Designing a minibinder for an Anaerococcus transcriptional repressor

How can a small helical protein hold a surface that mixes positive charge, polar groups and exposed hydrophobic side chains? This site on a transcriptional repressor from Anaerococcus poses that problem across its helices and loops. Covering nonpolar atoms is generally favorable, but a polar group taken out of water needs a new partner.

The target sequence is: METNEIRKIFEKNNQKFTKQREIIFNVLKDSSPKHVTPEELFSKVHEDHKQVGIATIYRTLNIFEELGIVNKQEFTDQAYTYELIDPVNDHHDHIICTNCGKIMEDKCLSNNELANSLKKDYGFDLKYYSLRIYGICSDCQDKKE

The starting binder, 66 residues long, meets it with two helices: MSYNVKLNSYEREKFKKISMEIFMMDETAGEMIDEAEEKGNDELEEFLKDIVIDLNEVYMIIDSVL

Here is the predicted structure of the unmutated complex.
Amino acid sequence: METNEIRKIFEKNNQKFTKQREIIFNVLKDSSPKHVTPEELFSKVHEDHKQVGIATIYRTLNIFEELGIVNKQEFTDQAYTYELIDPVNDHHDHIICTNCGKIMEDKCLSNNELANSLKKDYGFDLKYYSLRIYGICSDCQDKKE
Amino acid sequence: MSYNVKLNSYEREKFKKISMEIFMMDETAGEMIDEAEEKGNDELEEFLKDIVIDLNEVYMIIDSVL
Repeated sequence: METNEIRKIFEKNNQKFTKQREIIFNVLKDSSPKHVTPEELFSKVHEDHKQVGIATIYRTLNIFEELGIVNKQEFTDQAYTYELIDPVNDHHDHIICTNCGKIMEDKCLSNNELANSLKKDYGFDLKYYSLRIYGICSDCQDKKE
Repeated sequence: MSYNVKLNSYEREKFKKISMEIFMMDETAGEMIDEAEEKGNDELEEFLKDIVIDLNEVYMIIDSVL
């Protein structure tokens, strides 16, 4: 999703796409990993944009969620993570360790296989989907505690 | 900058309150920056950015010991 697309979304909803919101969007777009807490995003933004405050980060993420630009996901203890929605190529696959709370992105679940099956079996034109997969990560499987 | 400060429960509660007040100041300043940008008031915009920079510094110092 590019800045021009976001600007159109804001315009359609009578919202102002301010310089601060553009900065936050660009940092979020370039983030690795793709899902971040507001505090992690603040730290990343602060590296090059010391004038963007923590409250602006929270308010902007809320607006992005309302406008369908990001997904908001509850982590383990009411902490939230945010990730850009990519309706074209990326689907929202999350693998969550129930022991340590680690979140991993997974591409091993093929969108093509699911899309083809839904089209073949139901005539369904898949646009996007989101998976949450719970289990135990390799690090936690190796521990004895 | 790194601080080796230990806070008792009363002191920790007080600093959480201070941090919340800074968060609220930052919210107001951020709204004013956006308004100044819209109106083309460059002097006010730069002044407010300087204020936010200082608020962020204090916020991060307090956060480092909470």

None of these binders has been made or assayed, so all structures and effects on binding are predictions. Each candidate makes one swap in the best design so far and is compared with that design.

What does V52H do in the binder's second helix, where valine rests against target Q51? It brings a large predicted loss. No reliable bound arrangement emerges, so the cause is uncertain, but the larger, more polar histidine may not fit beside the target loop.

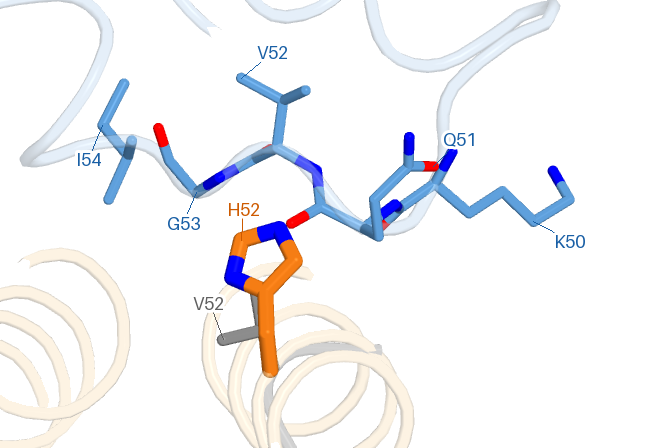
V52H is laid onto the earlier design's pose near target Q51 and V52, with the old side chain gray, the new one orange and target residues blue. These views use one predicted model apiece and draw its polar contacts as dashes; the text counts only contacts that most of the models share.

How does F23V fare in the first helix, where the phenyl ring lies against target I54, A55 and Y58? It is predicted to weaken binding greatly. The binder cannot be placed with confidence, and valine is probably too short to cover this hydrophobic patch.

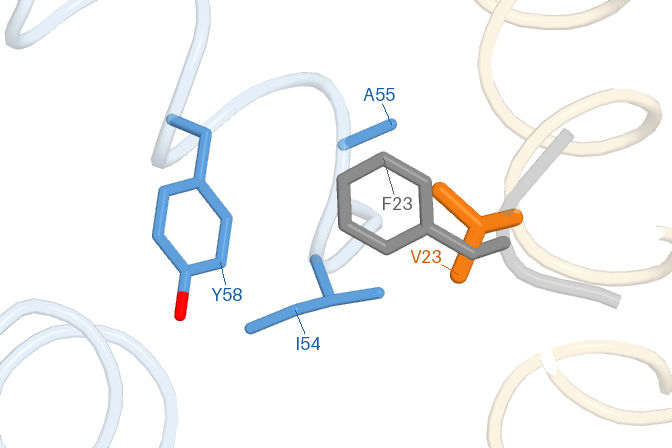
F23V is shown with target I54, A55 and Y58.

What follows from D26F, replacing an aspartate that touches target G53 and A55 and hydrogen-bonds to the backbone of I54 and A55? The predicted loss is large, and the binding geometry becomes uncertain. Phenylalanine cannot supply those hydrogen bonds and may also crowd the target backbone.

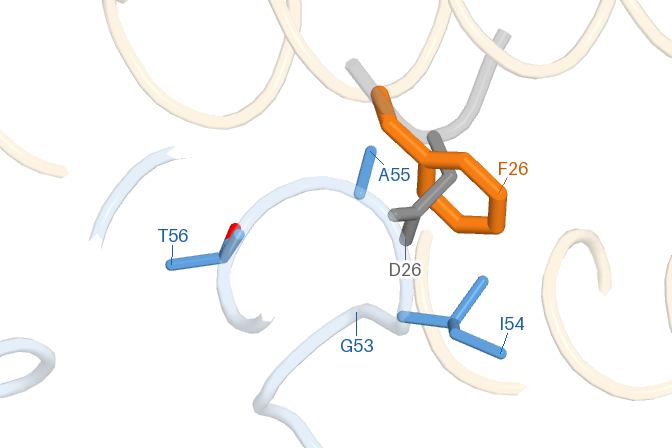
D26F is shown with target G53, I54 and A55.

Binder E37 leans on target K19 and hydrogen-bonds to its backbone, so what happens with E37W? The swap is predicted to destabilize the complex. Tryptophan makes no consistent target contact, plausibly because its ring cannot take over the carboxylate's role as a hydrogen-bond acceptor.

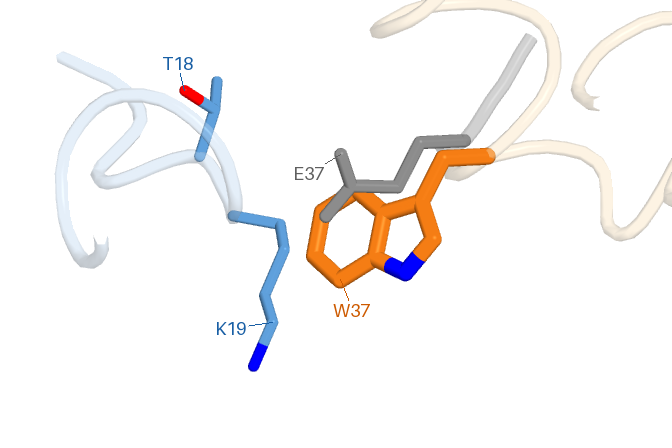
E37W appears beside target T18 and K19.

What about N56T in the second helix, where asparagine touches target F42 and hydrogen-bonds to the backbone of target K50 and V52? It gives a predicted gain and is carried forward. Threonine keeps the F42 contact without those hydrogen bonds, so the contacts alone do not explain the improvement. Its compact shape may sit more comfortably beside the ring.

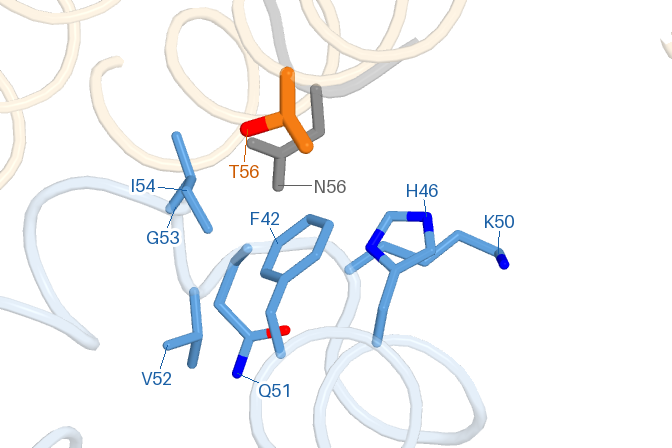
N56T is shown with target F42, K50 and V52.

What does G30N change in the first helix, where glycine's backbone hydrogen-bonds to target Q20? It is predicted to destabilize the complex severely. No dependable placement is found. The helix probably passes too close to the target here to admit an asparagine side chain.

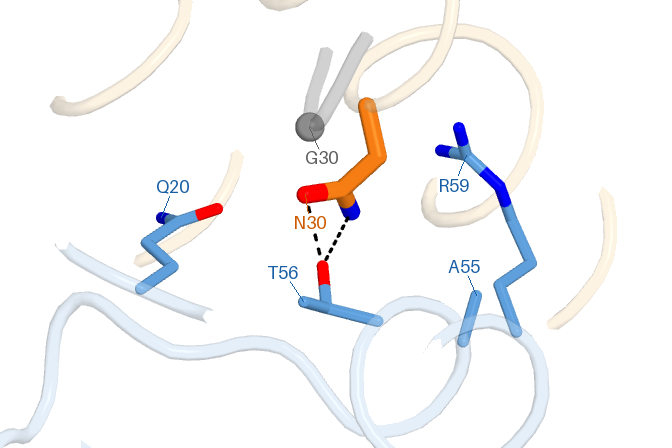
G30N appears among target Q20, A55, T56 and R59.

Does E38D matter, given that this glutamate now touches target K16 and forms a salt bridge with it? Predicted binding is essentially unchanged, and E38 stays. Aspartate keeps the salt bridge without the packing, suggesting that either length of acid serves here.

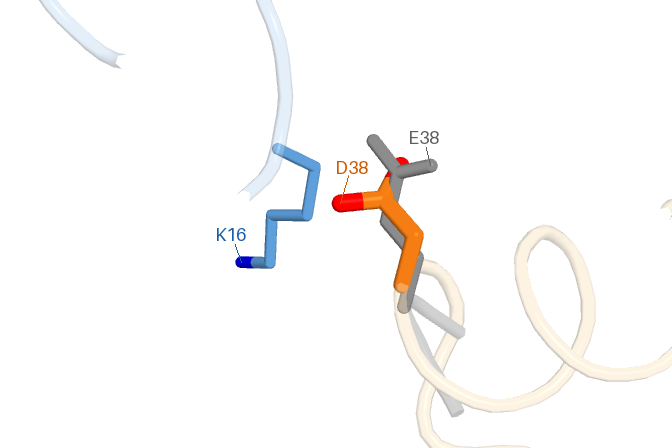
E38D is shown beside target K16.

How does D26E affect the position where aspartate touches target G53 and A55 and bonds to the backbone of I54 and A55? It is predicted to weaken binding. Glutamate preserves those hydrogen bonds and the G53 contact, but neither it nor binder E27 now packs against A55, and binder G30 and D34 lose their bonds to target Q20. The extra methylene likely nudges the helix out of position.

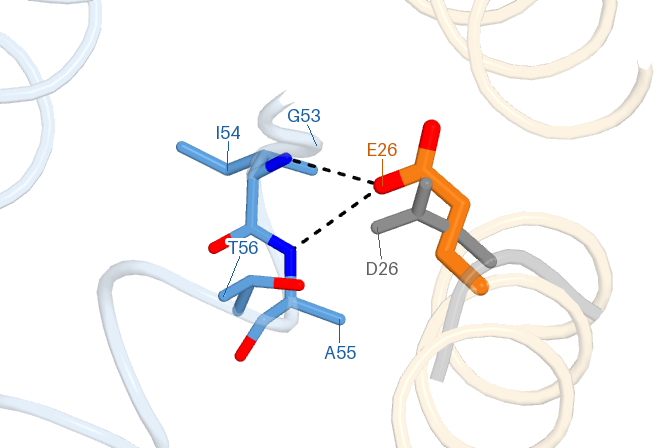
D26E appears with target G53, I54 and A55.

What comes of E31M, replacing a first-helix glutamate that only grazes target R59? The swap is predicted to strengthen binding and joins the best design so far. Methionine settles against R59, while binder E27 gains a backbone hydrogen bond to that arginine and binder I33 meets target Q20. A flexible nonpolar chain may suit arginine's hydrocarbon stem better than an acid that hardly engages it.

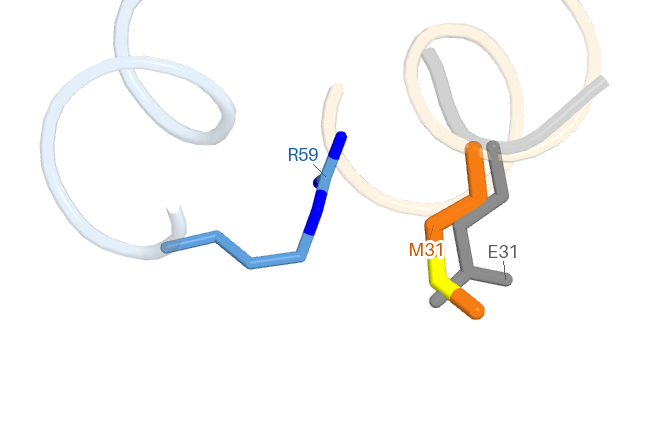
E31M is shown beside target R59.

What does E27D do, where glutamate touches target A55 and has that backbone hydrogen bond to R59? It is predicted to stabilize the complex and is kept. Aspartate retains these interactions and adds a salt bridge to R59, while binder D34 loses its own bridge to that residue. The shorter acid may offer the arginine a better-placed partner.

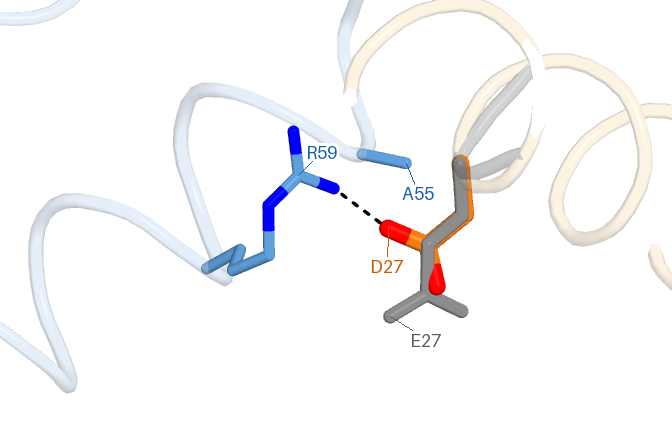
E27D appears with target A55 and R59.

How does I53F fare in the second helix, where isoleucine lies against target K50 and Q51? The result is a large predicted loss. Phenylalanine touches only K50. Although binder D50 gains a hydrogen bond to Q51, binder V52 loses its contact there and G30 loses its bond to target Q20, suggesting that the ring disturbs the seating of both helices.

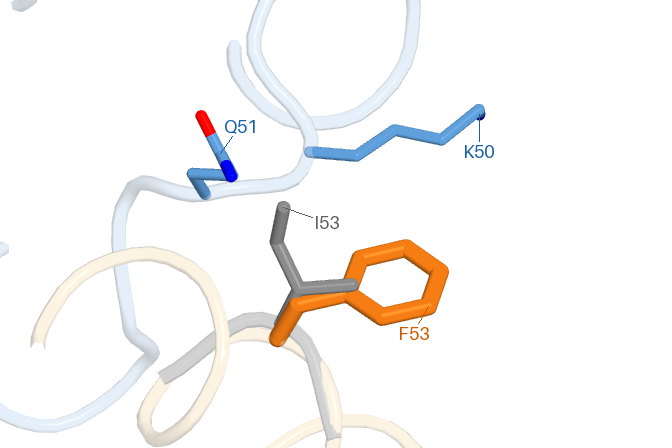
I53F is shown with target K50 and Q51.

What happens with I53Q, which puts a flexible amide in place of the same isoleucine against target K50 and Q51? Binding is predicted to weaken. Glutamine also keeps K50 and loses Q51, so isoleucine's branched, nonpolar shape may be what lets it span this stretch of loop.

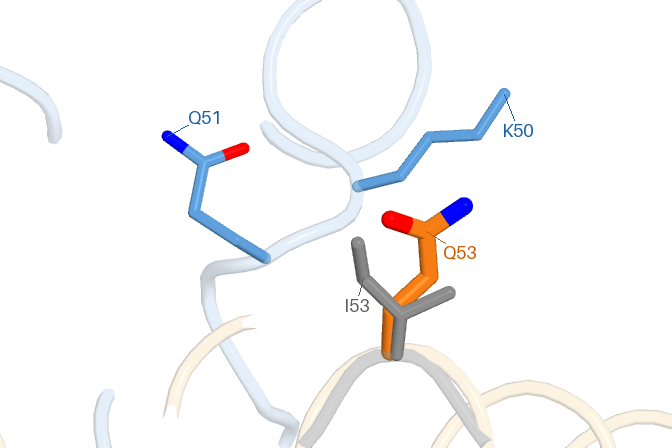
I53Q appears beside target K50 and Q51.

What is the effect of Y59R, replacing a second-helix tyrosine that rests on target I54? It is predicted to destabilize the complex greatly. The new arginine scarcely reaches I54, binder G30 and I33 lose their contacts with target Q20, and binder D34 loses its hydrogen bond to target T18. A charged chain is probably a poor cover for I54, especially on an already positive surface.

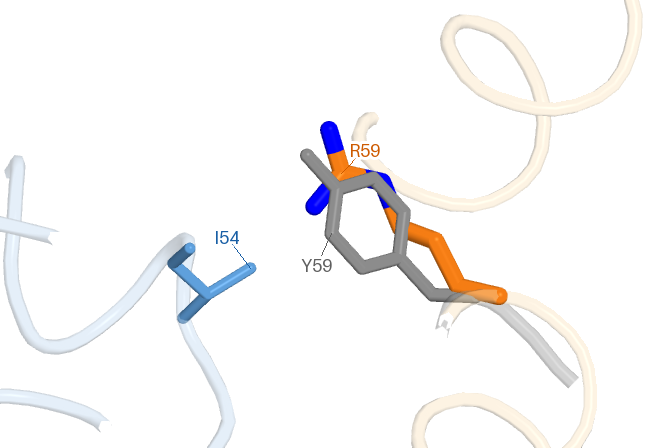
Y59R is shown beside target I54.

Binder K49 touches target Q51 and sits near the like charge of target K19, so what does K49Q achieve? The prediction is about the same, and lysine stays. Glutamine maintains the Q51 contact while removing the charge, which suggests that the repulsion costs little.

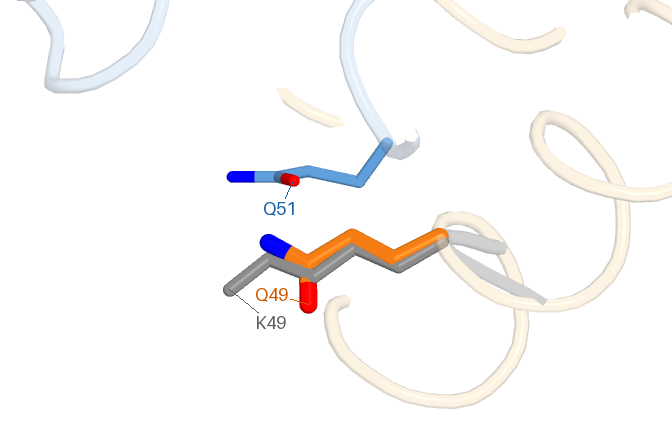
K49Q appears with target Q51.

How does G30H play out at the glycine whose backbone bonds to target Q20? It produces a large predicted loss, with no trustworthy model of the complex. As with asparagine, the likely problem is a lack of room for a side chain.

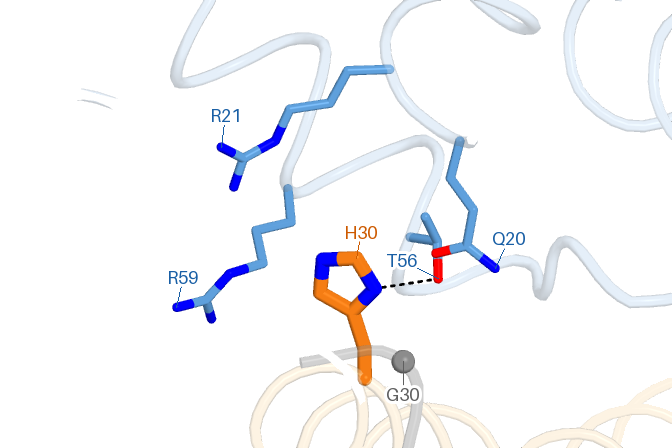
G30H is shown among target Q20, R21, T56 and R59.

What follows from D34Y, where the first-helix aspartate touches target T18 and hydrogen-bonds to T18 and Q20? Binding is predicted to weaken sharply. Tyrosine lies against target T18, R21 and R59 but forfeits those hydrogen bonds. Binder D26 also loses its bond to the target I54 backbone, and binder G30 and I33 part from Q20. The ring seems to make its new contacts by displacing the helix.

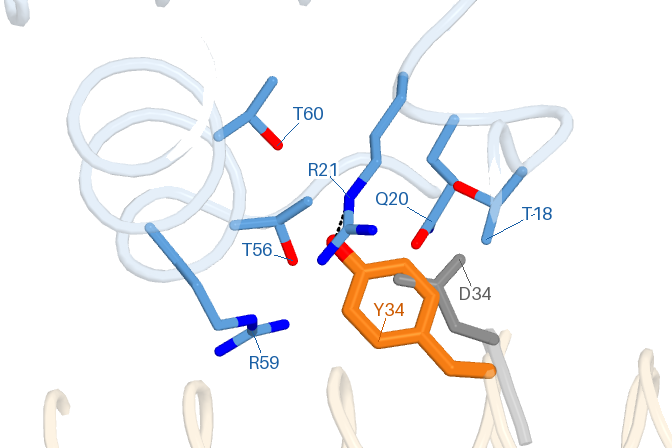
D34Y appears with target T18, Q20, R21 and R59.

What does E37Q do, now that this glutamate touches target T18 and K19 and bonds to the K19 backbone? It gives a predicted loss. Glutamine keeps only the packing against K19. Binder E38 gains a salt bridge to target K16, but binder E45 loses its bridge to K19 and binder I53 leaves target Q51. Together with the tryptophan result, this suggests that the carboxylate itself matters.

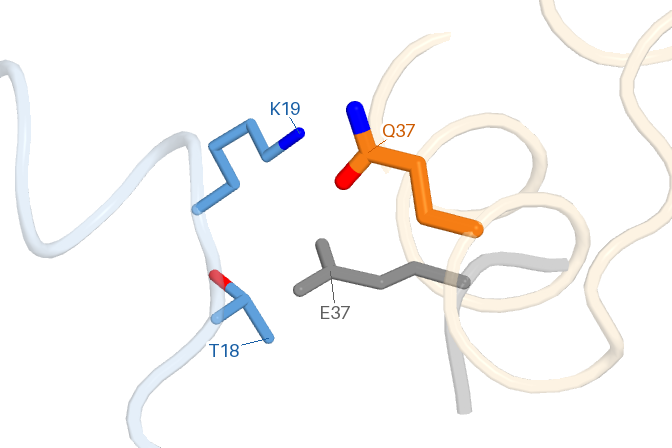
E37Q is shown with target T18 and K19.

How does I53E fare, placing an acid where isoleucine touches target K50 and Q51? It is predicted to destabilize the complex. Glutamate touches K50 without forming a salt bridge and, like phenylalanine and glutamine, misses Q51. Shape appears to count for more than complementary charge here.

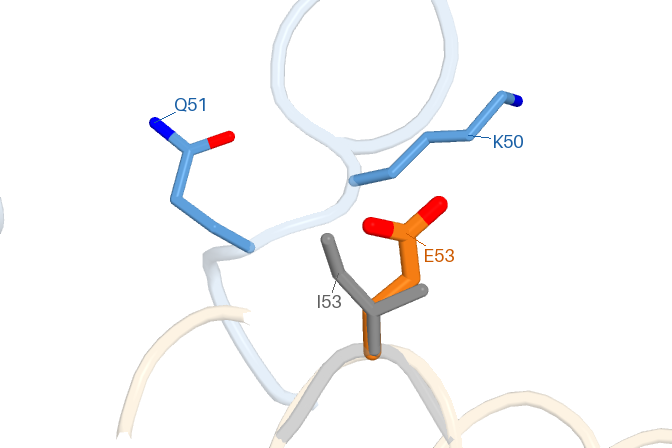
I53E appears beside target K50 and Q51.

The best design overall carries E27D + E31M + N56T, with a confidently modelled interface and a large predicted gain over the start. Its sequence is: MSYNVKLNSYEREKFKKISMEIFMMDDTAGMMIDEAEEKGNDELEEFLKDIVIDLTEVYMIIDSVL

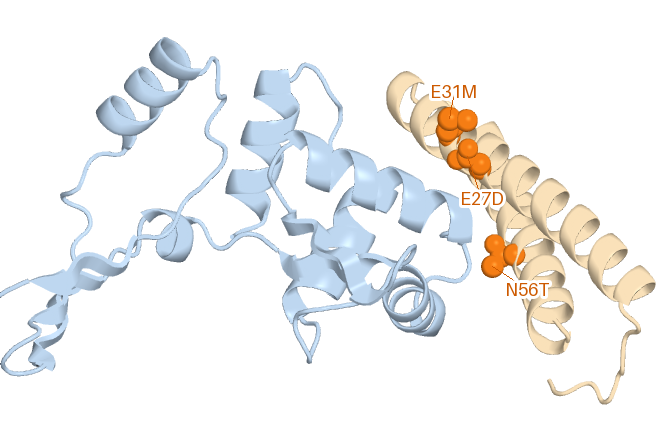
The whole final complex is shown with the target pale blue, the binder pale orange and the side chains changed by E27D + E31M + N56T as orange spheres.

What, then, does this target want? Along the binder's first helix, the predictions favor an aromatic F23 over target I54, A55 and Y58, a short acid at D26 against the target backbone, and glycine at position 30 beside target Q20. Binder D34 and E37 supply carboxylates for hydrogen bonds to target T18, Q20 and the K19 backbone. Target R59 is best served by a short acid at binder position 27 and a flexible nonpolar chain at 31.

Along the second helix, the predictions favor branched, nonpolar V52 and I53 against the target's K50 and Q51 loop, a compact threonine at 56 beside target F42, and an aromatic Y59 on target I54. Binder M60 covers target F42 and H46, though no swap probes its importance. Binder positions 38 and 49 tolerate the conservative swaps tried. The changes to avoid are adding bulk where the helices approach the target closely, giving up aromatic cover on the hydrophobic patch, and lengthening or neutralizing the acids that make close hydrogen bonds.